The starting design was an antibody Fv modelled against an HPt domain-containing protein from a Gammaproteobacteria bacterium.

Target: MEGRPLDSVLDSEALDTIKSLEQPGTPSLLKRVIDTYLETSAPLVETISRSTQEKNAEDLLQSSHSLKSSSANVGAKRLAGLCAELESFARDEQLDDLVGRAEVVSKEYGLVVEALQVELSNIQE

Starting design: VH: EVQLVQSGAEVKKPGESLKISCKGSGYDFTEYPTGWVRQMPGKGLEWMGIIIPALDFIRYSPSFQGQVTISADKSISTAYLQWSSLKASDTAMYYCARAELPTNALDFWGQGTLVTVSS VL: DIQMTQSPSSLSASVGDRVTITCRASQSISSSLNWYQQKPGKAPKLLIYAASTLQSGVPSRFSGSGSGTDFTLTISSLQPEDFATYYCQQNYKAPYTFGQGTKVEVK

The two are predicted to dock like this:
Amino acid sequence: MEGRPLDSVLDSEALDTIKSLEQPGTPSLLKRVIDTYLETSAPLVETISRSTQEKNAEDLLQSSHSLKSSSANVGAKRLAGLCAELESFARDEQLDDLVGRAEVVSKEYGLVVEALQVELSNIQE
Amino acid sequence: EVQLVQSGAEVKKPGESLKISCKGSGYDFTEYPTGWVRQMPGKGLEWMGIIIPALDFIRYSPSFQGQVTISADKSISTAYLQWSSLKASDTAMYYCARAELPTNALDFWGQGTLVTVSS
Amino acid sequence: DIQMTQSPSSLSASVGDRVTITCRASQSISSSLNWYQQKPGKAPKLLIYAASTLQSGVPSRFSGSGSGTDFTLTISSLQPEDFATYYCQQNYKAPYTFGQGTKVEVK
């Protein structure tokens, strides 16, 4: 999806739910959630790309499952959906011609990272 | 096939310690918050707090802050609720439940653990 | 803390009745309101989240409405399995407080 506005990449309801747990006078939970996502998600995207090239069903299943879950948690619904499709293909061991799908994941991930970095810049501590 | 299975009923005396458990299965336990809810006999539901295991994050209701300890062991997909010194007023049913994001609604519940504290 | 007040505390109804339960928040919670059903001896069950969204597997006779401070759970035609206690809960700001409950009893 080319030309998507950044404010449509993340579900704001997911971010608001994270904020609802925050306690005044403590470090931002939202910042912690985003930082953790950014630290852990890049290796998962790399593993997805490599696993589709190498047709490694186990690595694809594990990495797509993990990225699906973490992306849903930060409101990245489209990325989570793309990962769910790869997870399904990996579970069924239908690994033919998935490199293109992994490229779409990488492109959407780039948008998610950019949107989350905007969210980080808006957090004052 | 999401399930939360809690440890069995407990009969305790005041002053004793207790740790009850809640094991999640059929989902990635570490990615979902787990909440704890108390129900005193004949009374309504009380939100005690929530843990997000992936973040080692815990938020207590002020009414329970310092009264109980919420924790988790990610390696066995289990959340815990713990008292260092039980009181008779701790007699209640205790539920764990999974919180779904982004809604944070409690979408799957354990069967409950009845804790009875009497001398 | 946000206080949630349910009305009525109990009601008697017959199968087929339209049942309405209200929940009022002490401050605006936007649409961050959940409804749960609890039958005797059982764990609560999520019915409605985000004020009006039906949880998967919940019969369409259940509906939720409202935003801000005033919310309503409606059962359009009460069935025998609907005799239970109903709780609202806000998840706008922790602590995620529950209402005191509404018991729906056989008339």

Binder residues are marked HC (heavy chain) or LC (light chain) and numbered sequentially along each chain; unmarked residues are the target's. The Fv sat on a mostly helical surface, with HC Ile50, HC Phe57, LC Ala94 and LC Tyr96 gathered around Leu21. CDR-H3 lay against Ala14, Thr17 and Asn73, while HC Leu55 reached Arg32, Val33 and Thr36. All structures and binding outcomes here were computed, and none was tested experimentally.

## Variant 1: LC Y96F

LC Tyr96, in CDR-L3, hydrogen-bonded to Ser20 and rested on Leu21. Computationally, the binder carrying Y96F bound less well than the starting design. Phenylalanine touched both residues but could not make the hydrogen bond, which may have mattered in this background.

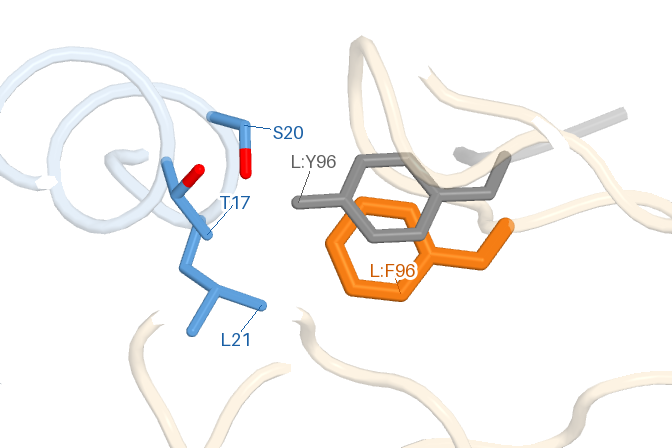
LC Y96F beside Thr17, Ser20 and Leu21, with the old side chain gray, the new one orange and target residues blue. The close-ups each come from a single predicted structure, whose polar contacts are dashed; a bond that most other predictions lack is treated as absent in the text.

## Variant 2: LC Y92Q

LC Tyr92, also in CDR-L3, only grazed Ser20. With Y92Q, predicted binding appeared essentially unaffected, so the starting design remained the incumbent. Glutamine was just as peripheral, suggesting that neither side chain contributed much.

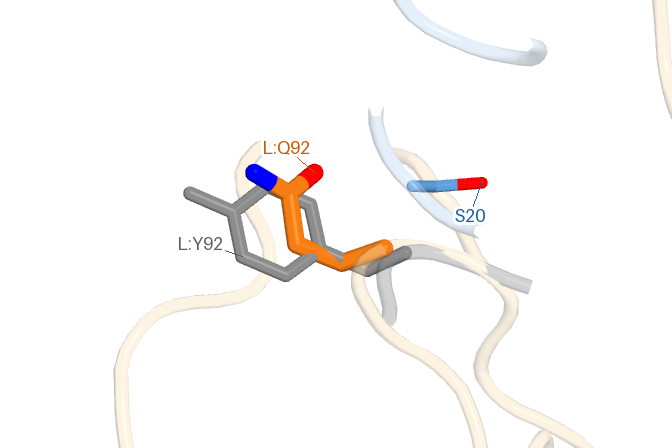
LC Y92Q next to Ser20.

## Variant 3: HC I50Y

HC Ile50, in CDR-H2, lay against Leu21. I50Y rendered the Fv a far weaker predicted binder. The variant could not be placed reliably, so its contacts were unknown, but tyrosine may have been too bulky for the cluster around Leu21.

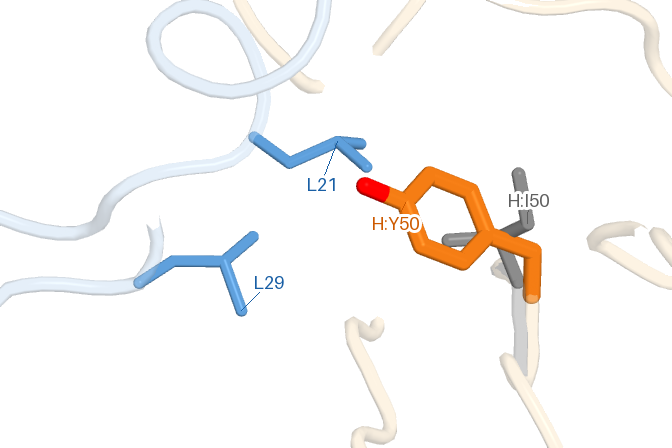
HC I50Y overlaid on the earlier design's pose, near Leu21 and Leu29.

## Variant 4: HC R59K

HC Arg59, in CDR-H2, leaned on the loop residue Gln23. With R59K made, binding was expected to be much poorer. Lysine kept the positive charge and touched both Leu21 and Gln23, so the contacts did not explain the drop.

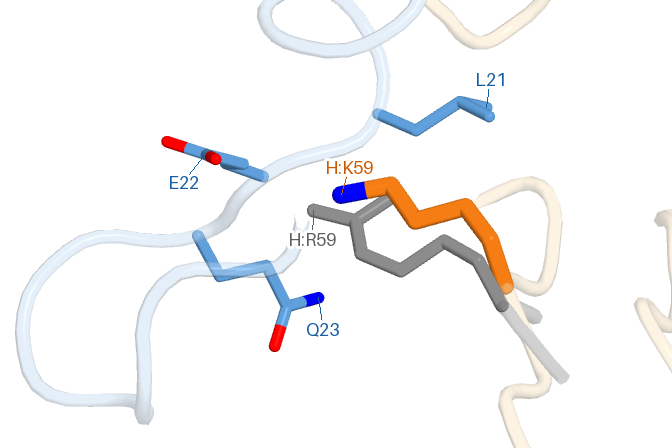
HC R59K alongside Leu21, Glu22 and Gln23.

## Variant 5: LC S32R

LC Ser32, in CDR-L1, had no consistent contact with the target. The computed result for S32R was tighter binding, and this variant became the incumbent.

Arginine lay against Thr17 and hydrogen-bonded to it, probably because it could span a gap that serine could not. Elsewhere, HC Glu31 gained a hydrogen bond to Ser69, HC Arg59 met Leu21 and HC Thr103 met Glu13, while HC Leu55 left Thr36.

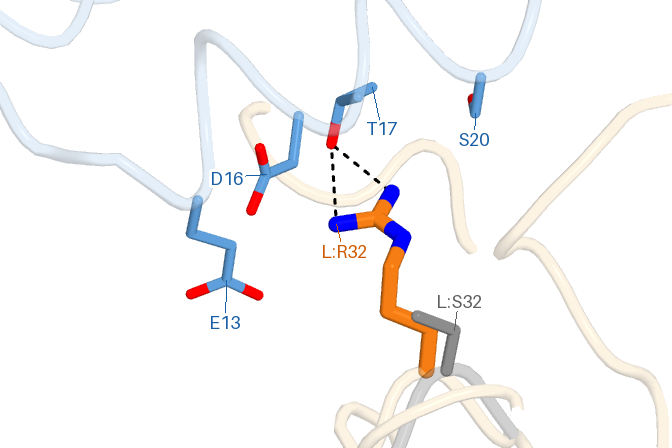
LC S32R facing Glu13, Asp16, Thr17 and Ser20.

## Variant 6: HC D28I

HC Asp28, in CDR-H1, brushed His65. Computationally, the D28I variant bound comparably to the incumbent, and it was not kept. Isoleucine settled against His65 while HC Thr103 lost Glu13, so any benefit may have been small or offset.

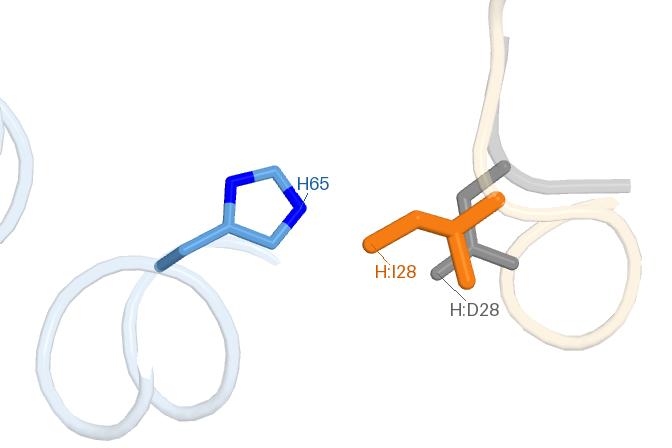
HC D28I next to His65.

## Variant 7: HC L55Y and LC Y92H

HC Leu55, in CDR-H2, touched Val33 and made a backbone hydrogen bond to Arg32; LC Tyr92 still grazed Ser20. In the presence of both mutations, modelled binding appeared enhanced, and the pair was carried forward.

HC Tyr55 kept the backbone bond and spread across Leu29, Arg32, Val33 and Thr36, whereas LC His92 stayed marginal. HC Leu101 picked up Ile18 and Asn73, and HC Arg59 bonded to the Glu22 backbone, although HC Glu31 lost Ser69 and HC Ile50 lost Leu21. A broad ring plausibly suited this largely nonpolar patch, but the variant did not separate the two mutations.

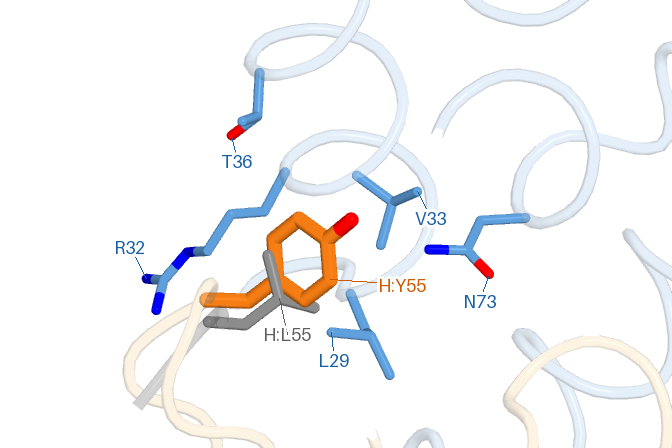
HC L55Y among Leu29, Arg32, Val33, Thr36 and Asn73.

## Variant 8: HC E31Y

HC Glu31, in CDR-H1, by now scarcely reached Asn73. E31Y made the Fv a stronger predicted binder and joined the incumbent.

Tyrosine covered Ser69 and Ser70 and made a backbone hydrogen bond to Asn73, which also gained a bond from HC Tyr55. An uncharged side chain probably lay more comfortably on these small residues than a carboxylate, which is costly to take out of water.

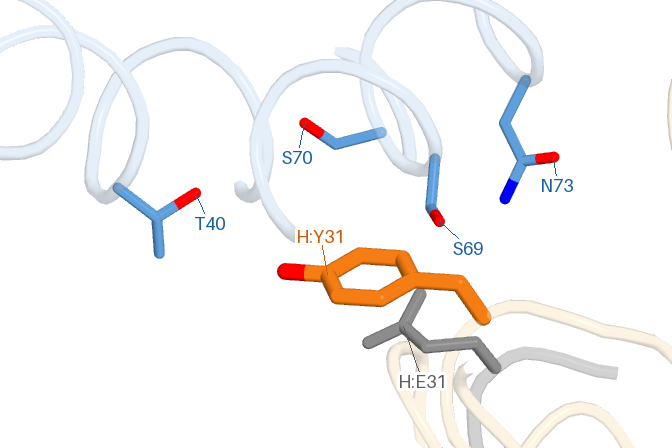
HC E31Y near Thr40, Ser69, Ser70 and Asn73.

## Variant 9: HC Y55L and HC P102H

HC Tyr55 rested on Val33 and Thr36 and bonded to Asn73. HC Pro102, in CDR-H3, touched Ala14 and Asn73, with a backbone hydrogen bond to Thr17. With both mutations made, binding was predicted to be far poorer.

HC His102 kept only the Thr17 bond, and HC Leu55 returned to its earlier contacts with Arg32 and Val33. HC Tyr31 lost its Asn73 bond and HC Leu101 lost Ile18. Loosening around Asn73 was a likely cause, though neither mutation could be blamed alone.

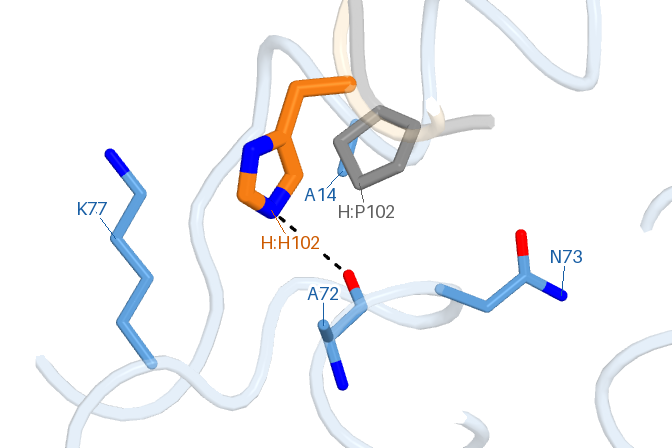
HC P102H with Ala14, Ala72, Asn73 and Lys77.

## Variant 10: HC Y55Q

Here only HC Tyr55, which spanned Val33, Thr36 and Asn73, was changed. The calculation for Y55Q gave weaker binding. Glutamine touched Val33 and hydrogen-bonded to Thr36 and, through its backbone, to Arg32. However, it did not bond to Asn73, and HC Tyr31 and HC Pro102 lost their contacts there too. This suggested that tyrosine's reach and rigid ring helped seat the neighbouring loops.

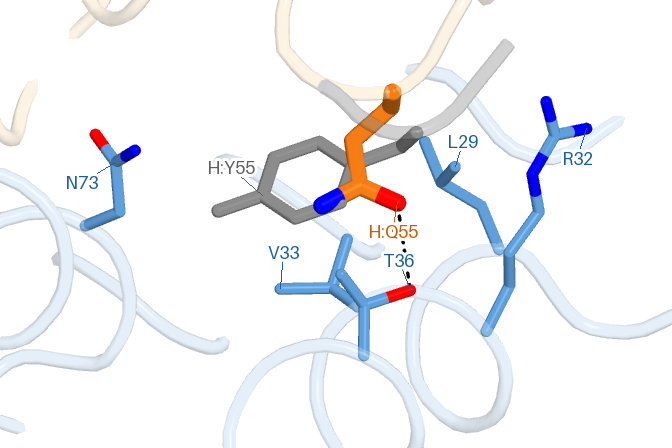
HC Y55Q among Leu29, Arg32, Val33, Thr36 and Asn73.

## Variant 11: HC F57V and LC N91S

HC Phe57, in CDR-H2, bridged Leu21 and Leu29, while LC Asn91, in CDR-L3, skimmed Ser20. Computationally, the double mutant compared unfavorably with the incumbent. HC Val57 reached only Leu29, LC Ser91 remained peripheral, and HC Arg59 traded its Glu22 bond for one to Gln23. Losing the ring's cover of Leu21 may have hurt, even with HC Ile50 back in contact there, but neither mutation was tried alone.

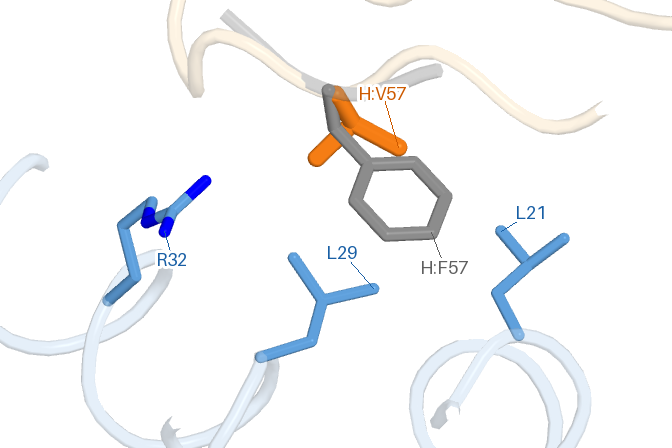
HC F57V near Leu21, Leu29 and Arg32.

## Variant 12: HC Y31L and HC R59L

HC Tyr31 engaged Ser69, Ser70 and Asn73; HC Arg59 bonded to the Leu21 and Glu22 backbones and touched Gln23. With both leucines present, predicted binding appeared about the same, and the incumbent stayed.

HC Leu31 reproduced tyrosine's contacts, and HC Leu59 lay against Leu21 and Gln23. New hydrogen bonds, from HC Asp28 to His65 and Ser66 and from HC Tyr32 to Ser69, may have offset those lost. A positive charge at HC position 59 seemed dispensable, at least in this pairing.

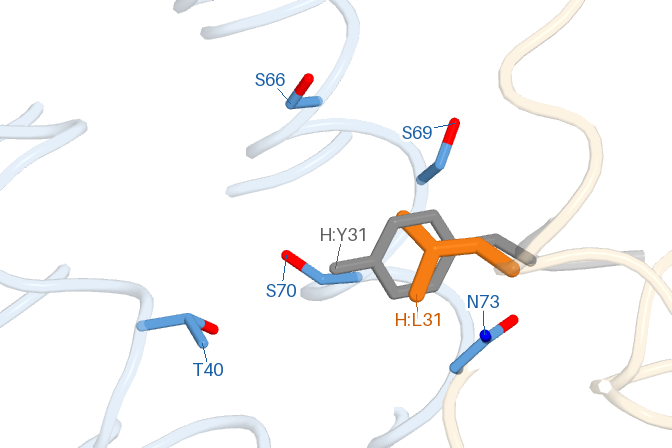
HC Y31L near Thr40, Ser66, Ser69, Ser70 and Asn73.

## Variant 13: HC Y31F

This mutation removed the hydroxyl from HC Tyr31, which lay over Ser69 and Ser70. Y31F left the Fv neither stronger nor weaker as a predicted binder and was not adopted. Phenylalanine kept the packing and the backbone bond to Asn73, implying that the hydroxyl added little.

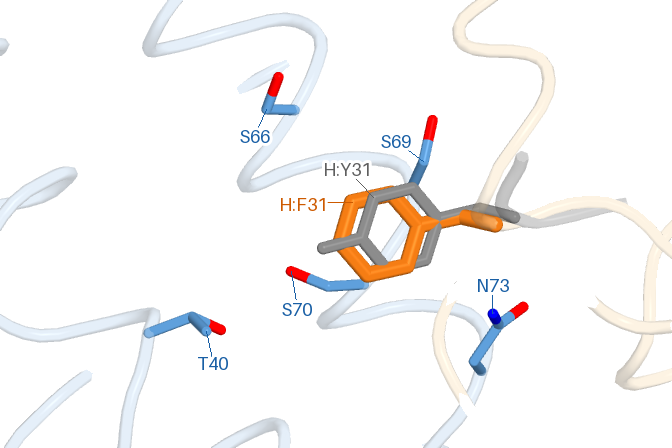
HC Y31F near Thr40, Ser66, Ser69, Ser70 and Asn73.

## Variant 14: LC R32Y and LC H92L

LC Arg32 now formed a salt bridge with Glu13, hydrogen-bonded to that residue's backbone and to Thr17, and lay along Asp16 and Thr17. LC His92 grazed Ser20. With both replaced, binding was expected to be poorer.

LC Tyr32 hardly reached arginine's partners, and LC Leu92 stayed marginal. The likeliest explanation was the loss of a long, positive side chain beside an acidic patch, although the second mutation could have contributed.

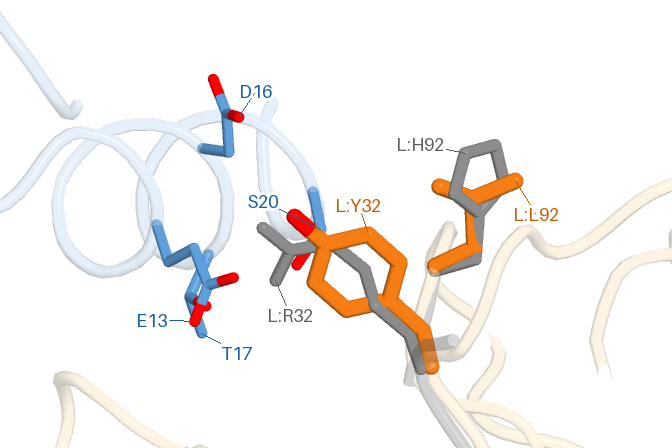
LC R32Y and LC H92L facing Glu13, Asp16, Thr17 and Ser20.

## Variant 15: LC Y96F

LC Tyr96 still bonded to Ser20 and rested on Leu21. Computed binding for Y96F was essentially unaltered this time, and tyrosine was retained. Phenylalanine again touched both residues without the hydrogen bond. Contacts gained elsewhere (HC Asp28 with His65, HC Ile50 with Leu21, HC Pro102 with Ala72) may have cushioned a loss that had hurt the starting design.

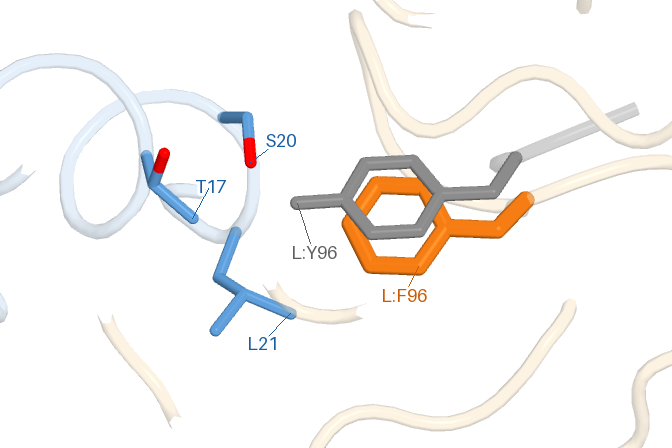
LC Y96F beside Thr17, Ser20 and Leu21.

## The final design and what the predictions favored

The best design was variant 8, carrying HC E31Y, HC L55Y, LC S32R and LC Y92H. It had a confidently modelled interface and was predicted to bind far better than the start.

Final design: VH: EVQLVQSGAEVKKPGESLKISCKGSGYDFTYYPTGWVRQMPGKGLEWMGIIIPAYDFIRYSPSFQGQVTISADKSISTAYLQWSSLKASDTAMYYCARAELPTNALDFWGQGTLVTVSS VL: DIQMTQSPSSLSASVGDRVTITCRASQSISSRLNWYQQKPGKAPKLLIYAASTLQSGVPSRFSGSGSGTDFTLTISSLQPEDFATYYCQQNHKAPYTFGQGTKVEVK

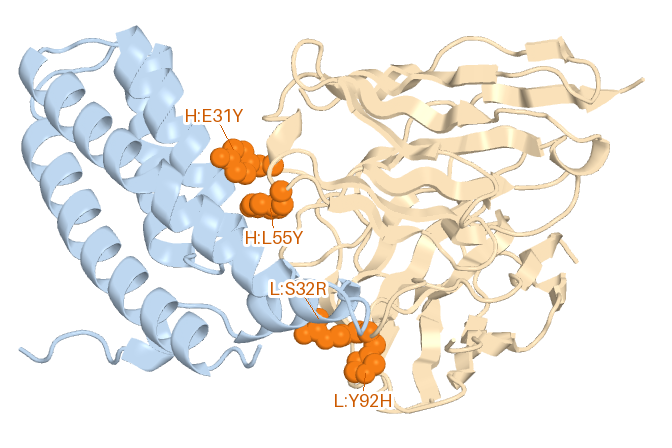
The final complex, with the target pale blue, the binder pale orange and side chains that differ from the start as orange spheres.

The predictions favored a hydrophobic centre around Leu21, covered by the rings of HC Phe57 and LC Tyr96, with HC Leu101 and HC Pro102 contacting Ile18 and Ala14 nearby. Around it, they favored arginine at LC 32 for Glu13 and Thr17, tyrosine at HC 55 to link Val33 and Thr36 with Asn73, and a sizeable uncharged residue at HC 31 over Ser69 and Ser70. HC 28 and LC 92 appeared more permissive.

They disfavored tyrosine at HC 50, glutamine at HC 55 and lysine at HC 59, as well as the double mutations that removed HC Pro102, HC Phe57 or LC Arg32. Keeping the LC Tyr96 hydroxyl looked safer than dropping it, since its predicted value depended on the rest of the interface.